# A minibinder for a Bdelloidea F-box domain-containing protein

The target is an F-box domain-containing protein from Bdelloidea, possibly a single domain of it.

Target sequence: MTPSTANILTLSDEILLNIFNKLDNMDVLYSIIGVNRILDRVARDTSFTQSLNFLKILDNTNNLKINFILDRFCLDIIPRIKHSIKCLTIDLFSIDRVLRIGNYPQLRKLTLNNVQR

Starting binder: DKNLSYTIEKDDLDKREKILRKDLEEAKKEGDEKKIKFVSKALNFVAWFRIGLGDPSEEEKEKFIKAFQ

Backbone model:
Amino acid sequence: MTPSTANILTLSDEILLNIFNKLDNMDVLYSIIGVNRILDRVARDTSFTQSLNFLKILDNTNNLKINFILDRFCLDIIPRIKHSIKCLTIDLFSIDRVLRIGNYPQLRKLTLNNVQR
Amino acid sequence: DKNLSYTIEKDDLDKREKILRKDLEEAKKEGDEKKIKFVSKALNFVAWFRIGLGDPSEEEKEKFIKAFQ
């Protein structure tokens, strides 16, 4: 019986992990965290949560969408994974919202890029 | 110039701060206003790293953010 091979929710965690590993981790986090209990569990794997690079989000998005995306990361996604974050890459536009969350106990490396918006 | 970046690692915070404070004093003696601004921003960046490691109050967060803007 193969009625669920197209249904992502019936796939095993191992298969889901392989699929997600082919995507950029910021896309996995943004699209998956908080969506569904099964998908959320797989997206919380340390391979997606240790290094966050906000510069990729800022390069291709107008200012209104950037605020919406940053708010979702800072209000919903980061609070769920911040204990795993070791590296943050941010710019002057994102720095106050990301650092305002605070309490990143495993943070080892912080990069600030001078990107104009 | 456009893609300038500054990276700080946790193990380097105290050493980096000492160097920056020395550079700031030298810039003040020379009256180099551009260097004073640059070094002051770098010191603020070190301070923001430290706030990220701790659990700052909302008041502490607001003071740090306002001082940098």
């Amino acid at each position: 019986m193969t009625p669920s091979t197209a249904n992502i929710l019936t796939l095993s965690d191992e298969i889901l992990l392989n699929i997600f590993n082919k995507l950029d981790n910021m896309d996995v986090l943004y699209s998956i965290i908080g969506v569904n209990r099964i998908l959320d569990r797989v997206a919380r794997d340390t391979s997606f949560t240790q290094s966050l690079n906000f510069l990729k989000i800022l390069d291709n998005t107008n200012n209104l969408k950037i605020n919406f995306i940053l708010d979702r990361f800072c209000l919903d996604i980061i609070p769920r994974i911040k204990h795993s974050i070791k590296c943050l890459t941010i710019d002057l536009f994102s720095i106050d919202r990301v650092l305002r969350i605070g309490n990143y106990p495993q943070l080892r490396k912080l990069t600030l890029n001078n990107v104009q918006r | 110039d456009k893609n300038l970046s500054y990276t700080i690692e946790k193990d380097d915070l105290d050493k980096r701060e000492k160097i920056l404070r020395k550079d700031l004093e030298e810039a003040k003696k020379e009256g180099d206003e551009k260097k004073i601004k640059f070094v002051s921003k770098a010191l603020n960046f070190v301070a923001w790293f430290r706030i990220g490691l701790g659990d700052p109050s909302e008041e502490e967060k607001e003071k740090f953010i306002k001082a940098f803007q």

All structures here, and all effects of a change on binding, are computed rather than measured.

## The second helix and the neighboring strand

Lys41Leu is predicted to leave affinity about where it is in the starting design, which stays the reference. Binder Lys41, in the second helix, has no consistent partner, whereas leucine rests against target Ile95 and Leu112. The chemistry matches, but a new hydrophobic contact need not bring a net gain.

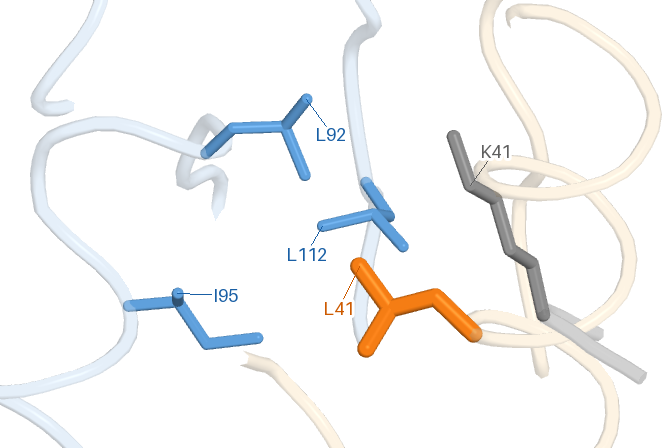
Lys41Leu near target Leu92, Ile95 and Leu112, with the old side chain gray, the new one orange and target residues blue. The close-ups each come from a single predicted structure, whose polar contacts are dashed; the text counts only contacts that most of the models share.

Phe49Leu + Lys61Arg is expected to be a weaker binder and is dropped. Binder Phe49 lies against target Leu107, Lys109 and Leu110, while the smaller leucine only grazes Leu107. In the third helix, binder Lys61 leans on target Arg100 and hydrogen-bonds to its backbone; arginine merely brushes target Asn103. Either loss could be responsible.

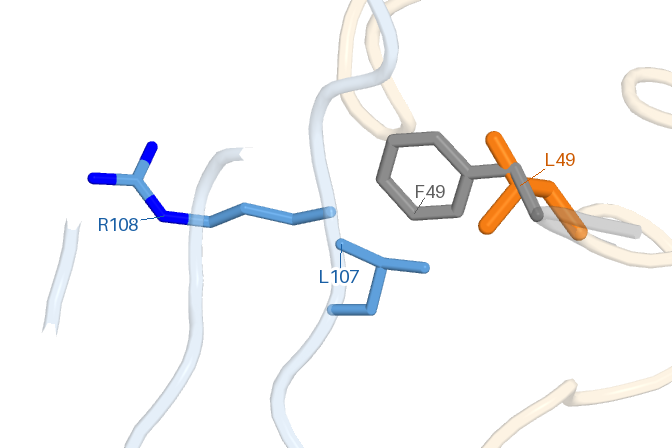
Phe49Leu near target Leu107 and Arg108, with the old binder laid onto the new pose.

With Thr7Val, predicted affinity holds roughly steady, and the reference stands. Valine resembles threonine in shape and keeps this strand position against target Lys109, but it has no hydroxyl to bond with target Thr111. That bond may be dispensable, or offset by a new salt bridge between binder Lys41 and target Asp96.

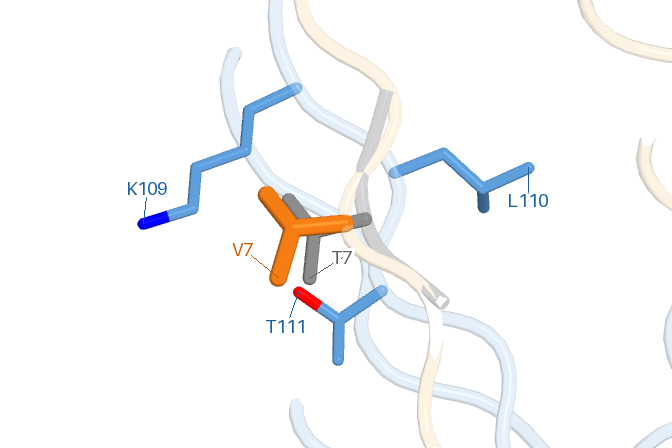
Thr7Val beside target Lys109, Leu110 and Thr111.

Lys10Met + Phe49Val is predicted to destabilize the complex severely and is set aside. In the reference, binder Lys10, in the loop after the strand, lies against target Arg108 and shares a backbone hydrogen bond with it, while binder Phe49 covers the adjacent residues. The variant cannot be placed reliably on the target, so there are no new contacts to interpret.

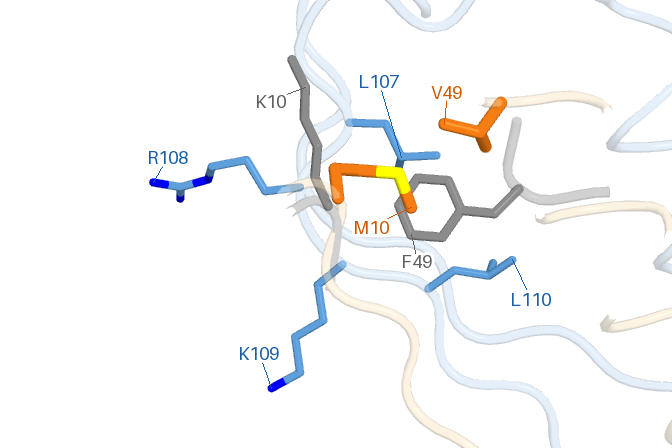
Lys10Met + Phe49Val with target Leu107 through Leu110.

Predicted affinity falls sharply with Phe49Ile, which is also discarded. The ring's contacts with target Leu107, Lys109 and Leu110 give way to an uncertain binding arrangement. Isoleucine is hydrophobic too, so the site probably depends on the reach or flat face of the ring.

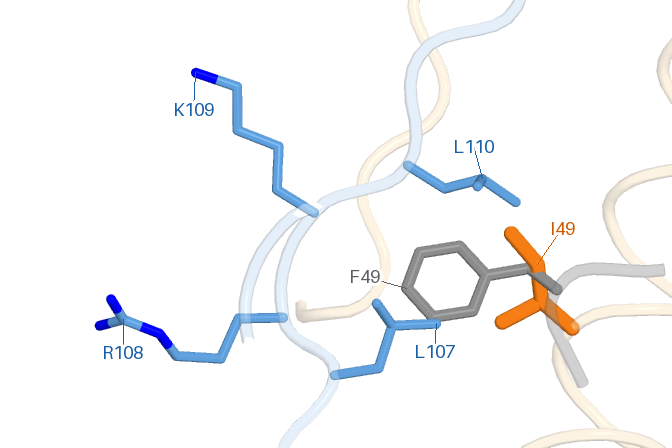
Phe49Ile laid onto the earlier design's pose, with target Leu107 through Leu110.

Phe49Val alone is expected to be a much weaker binder and is not kept. Again no dependable arrangement emerges. This change is therefore enough to account for the loss seen with Lys10Met + Phe49Val, and the effect of methionine remains unknown. Valine and isoleucine both branch close to the backbone, which helices tend to disfavor, and that may add to the cost of losing the ring.

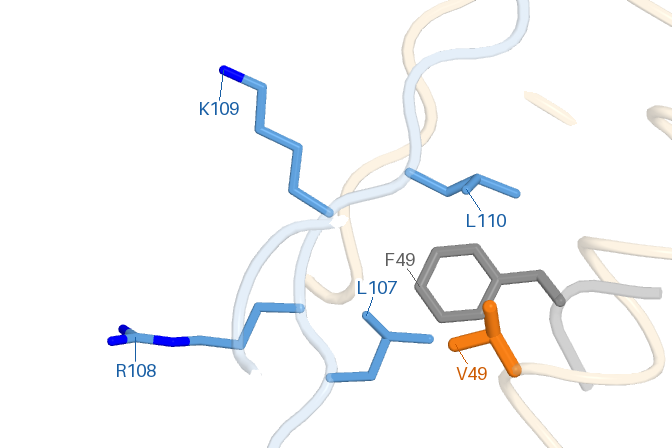
Phe49Val with target Leu107 through Leu110.

Ser5Ile makes little difference to predicted affinity, so the starting design is still the reference. Both side chains sit against target Asn113 from the binder's strand. A polar asparagine presumably offers little reward for extra hydrocarbon.

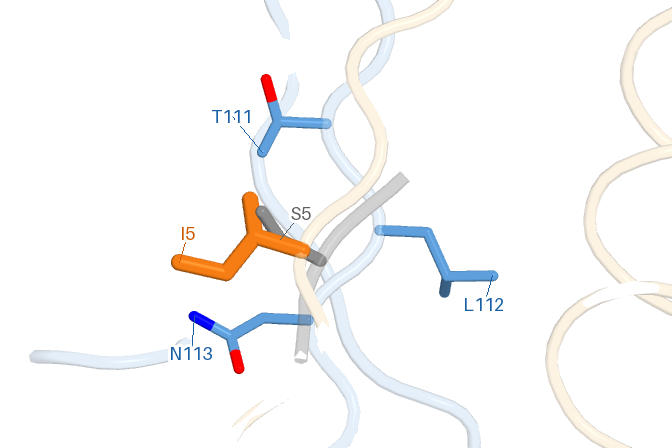
Ser5Ile beside target Thr111, Leu112 and Asn113.

## Around target Leu112 and Leu99

Leu4Ile + Phe45Leu is predicted to stabilize the complex and becomes the reference. On the strand, binder Ile4 keeps the backbone pairing with target Asn114 and adds another hydrogen bond to it from its own backbone. In the second helix, binder Leu45 retains target Leu110 and Leu112 but gives up the ring's contact with Ile95.

Nearby, binder Trp48 now reaches target Leu110, and the backbone of binder Gly54 gains a bond to target Asn103. The smaller leucine may let the helix settle differently, but neither change is tested alone, so neither can take the credit.

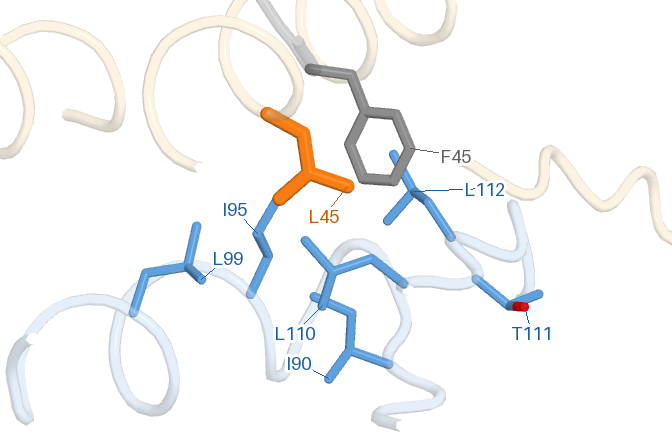
Phe45Leu among target residues including Ile95, Leu110 and Leu112.

Predicted affinity rises with Tyr6Leu, which is carried forward. Both residues pair with target Leu112 through the backbone, but leucine also nestles against target Val115, a good aliphatic match. Binder Asn3 now meets target Asn114, and binder Ile4 gains a backbone bond with target Val115 and contact with Arg117. This closer engagement at the start of the strand plausibly outweighs a lost contact between binder Phe68 and target Leu99.

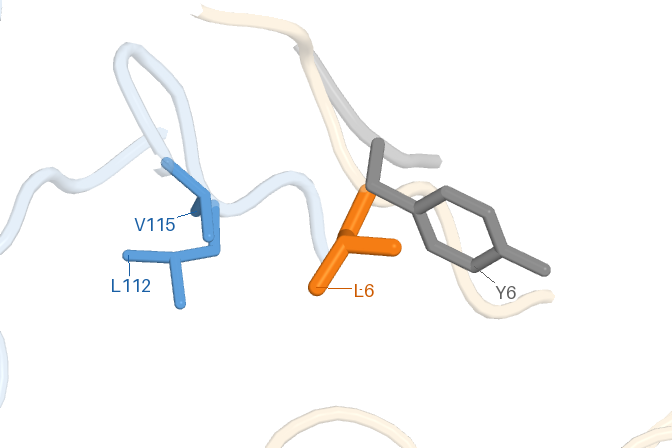
Tyr6Leu with target Leu112 and Val115.

Ile65Leu is expected to give a stronger binder and joins the reference. From the third helix, isoleucine touches target Asp96, whereas leucine lies against target Leu99 and Arg100. Moving the branch outward seems to trade a short, charged neighbor for a hydrophobic side chain and the long stem of an arginine. Binder Gly54 also gains a backbone-to-backbone bond with target Asn103.

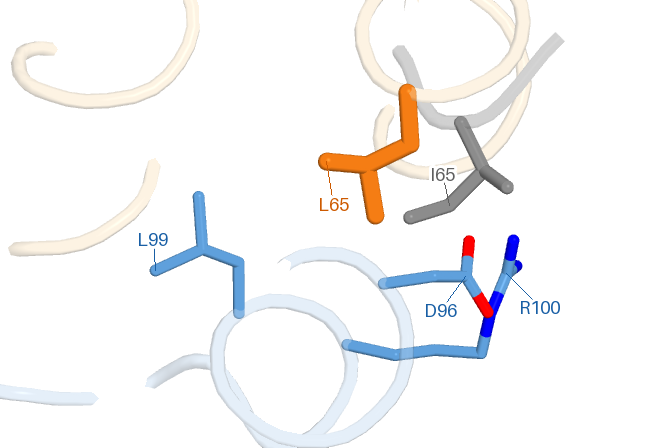
Ile65Leu near target Asp96, Leu99 and Arg100.

## Along the paired strands

Ile8Ala is predicted to destabilize the complex greatly, so isoleucine stays. Binder Ile8 shares a backbone hydrogen bond with target Leu110; alanine holds no lasting contact, and the binder sits differently. Alanine has the same backbone groups, which suggests that the larger, strand-favoring side chain helps hold them in position.

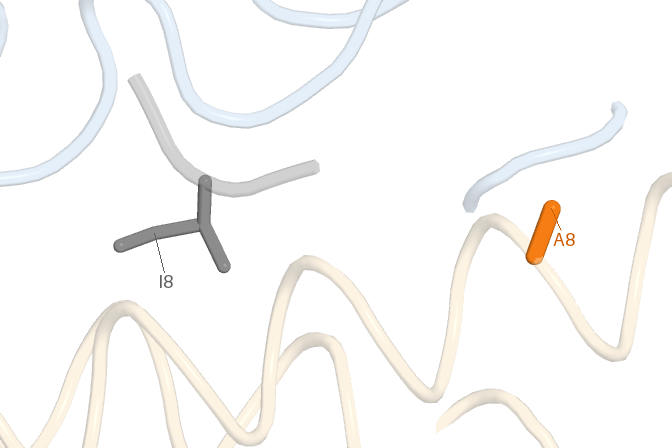
Ile8Ala, with the old binder laid onto the new pose.

With Glu9Arg, predicted affinity falls steeply, and the reference is unchanged. Binder Glu9 only skims target Arg108 and Lys109, but its negative charge complements both. Arginine presses against Lys109, bringing like charges together, and binder Trp48 loses its hydrogen bond to the backbone of target Leu99. Repulsion is a likely cause, since charge can matter even where contact is light.

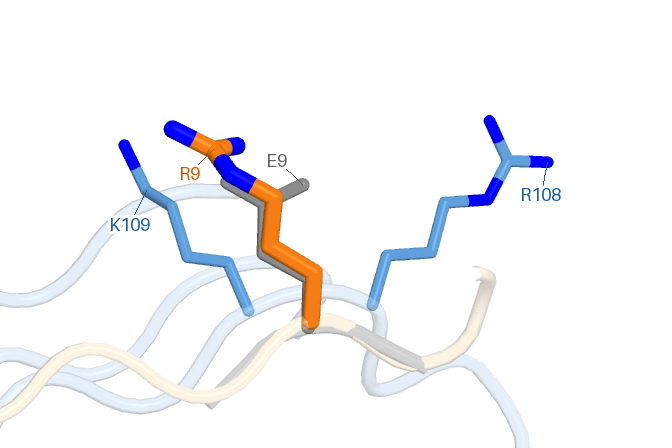
Glu9Arg beside target Arg108 and Lys109.

Ser5Glu is expected to be a far weaker binder and is dropped. In the current reference, binder Ser5 both touches target Asn113 and hydrogen-bonds to it. Glutamate contacts target Thr111 and Asn113 without that bond, and binder Phe38 parts from target Val115. Isoleucine is tolerated here in the starting design, so the charge may be more to blame than bulk or the missing hydroxyl.

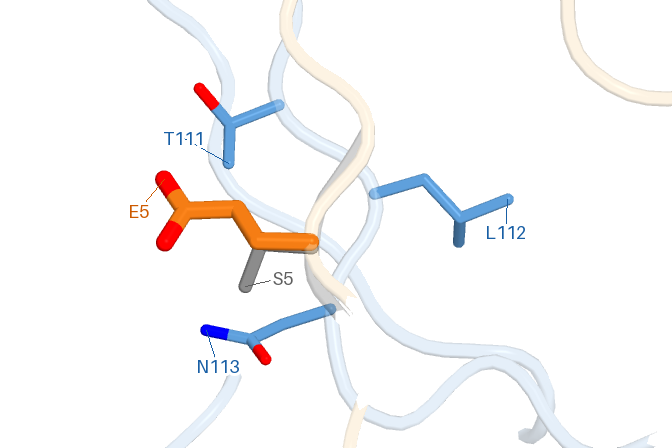
Ser5Glu beside target Thr111, Leu112 and Asn113.

Lys2Ile + Ile51Leu brings a large fall in predicted affinity and is not adopted. Binder Lys2, just ahead of the strand, pairs its backbone with target Arg117, while isoleucine only grazes target Asn114. Binder position 51, in the second helix, has no stable target contact with either side chain. Even so, binder Trp48 loses its bond to target Leu99, and binder Gly52 and Gly54 lose their backbone bonds to target Asn103. The damage could begin at either changed site.

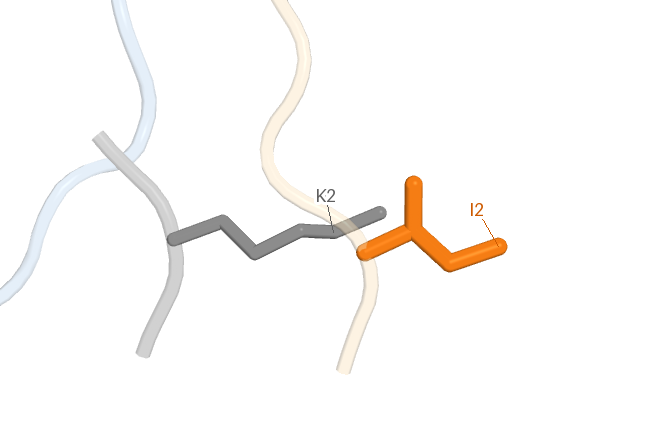
Lys2Ile, with the old binder laid onto the new pose.

Asn3Thr + Ile8Ala is predicted to destabilize the complex, and the reference stands. The strand slips by two residues: binder Ala8 pairs with target Arg108 instead of Leu110, binder Ile4 with target Leu112 instead of Asn114 and Val115, and binder Lys2 with target Asn114. Binder Thr3 rests on target Asn113, where asparagine meets Asn114. The loss is smaller than with Ile8Ala alone, perhaps because threonine supports this alternative pairing.

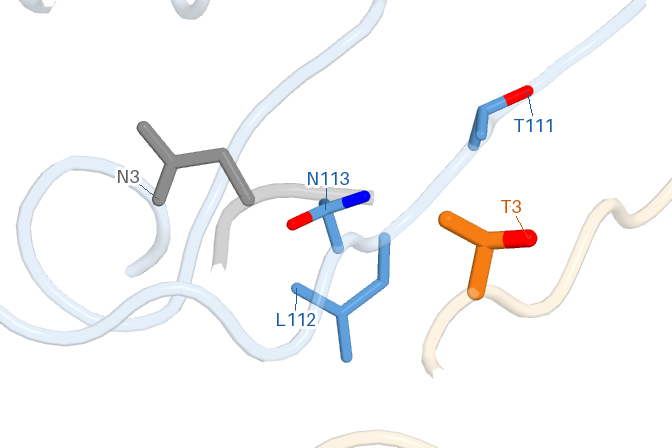
Asn3Thr near target Thr111, Leu112 and Asn113, with the old binder laid onto the new pose.

## The target loop at Asn103

Gly52Ala is expected to be a weaker binder, so glycine stays. Near the end of the second helix, binder Gly52 makes backbone bonds with target Asn103 and Tyr104; alanine keeps only the latter. The bonds from binder Trp48 to target Leu99 and from binder Gly54 to target Asn103 also disappear, although binder Pro56 gains contact with Asn103. Even a methyl group may crowd so close an approach between backbones.

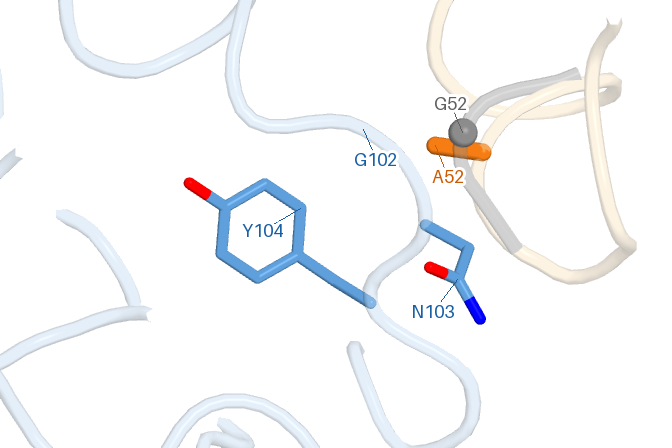
Gly52Ala beside target Gly102, Asn103 and Tyr104.

## The whole interface

The best design carries Leu4Ile + Tyr6Leu + Phe45Leu + Ile65Leu. It is expected to be a much stronger binder than the start, and its interface is modelled with confidence.

Final binder: DKNISLTIEKDDLDKREKILRKDLEEAKKEGDEKKIKFVSKALNLVAWFRIGLGDPSEEEKEKFLKAFQ

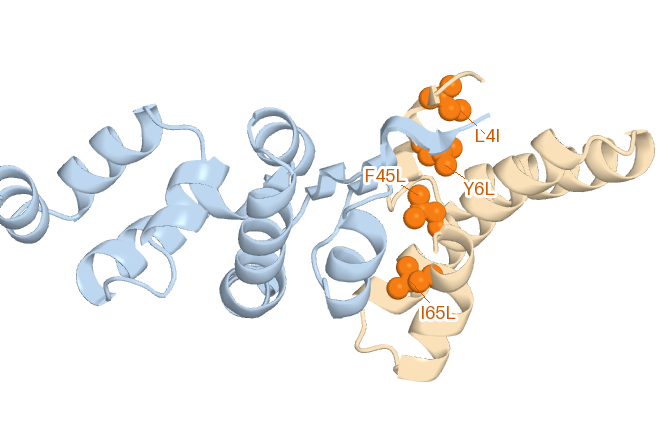
The final complex, with the target pale blue, the binder pale orange and side chains that differ from the start as orange spheres.

The predictions favor a binder whose residues 2 to 10 pair, backbone to backbone, along the target from Arg117 to Arg108. On this binder stretch they prefer leucine at 6 and isoleucine at 8, and disfavor alanine at 8, glutamate at 5 and arginine at 9, next to the target's positive charges. Isoleucine at 5 and valine at 7 are tolerated in the starting design without clear benefit.

Over the target's hydrophobic patch of Leu99, Leu107, Leu110 and Leu112, the predictions favor binder Leu45 (tested only together with Ile4), Leu65 and the aromatic Phe49, for which smaller aliphatic residues appear to be poor substitutes. They also favor glycine over alanine at binder position 52, against the target loop. Binder Trp48 spans much of the patch, and binder Glu58 and Glu62 form modelled salt bridges with target Arg100, so these look worth keeping, although no variant tests them.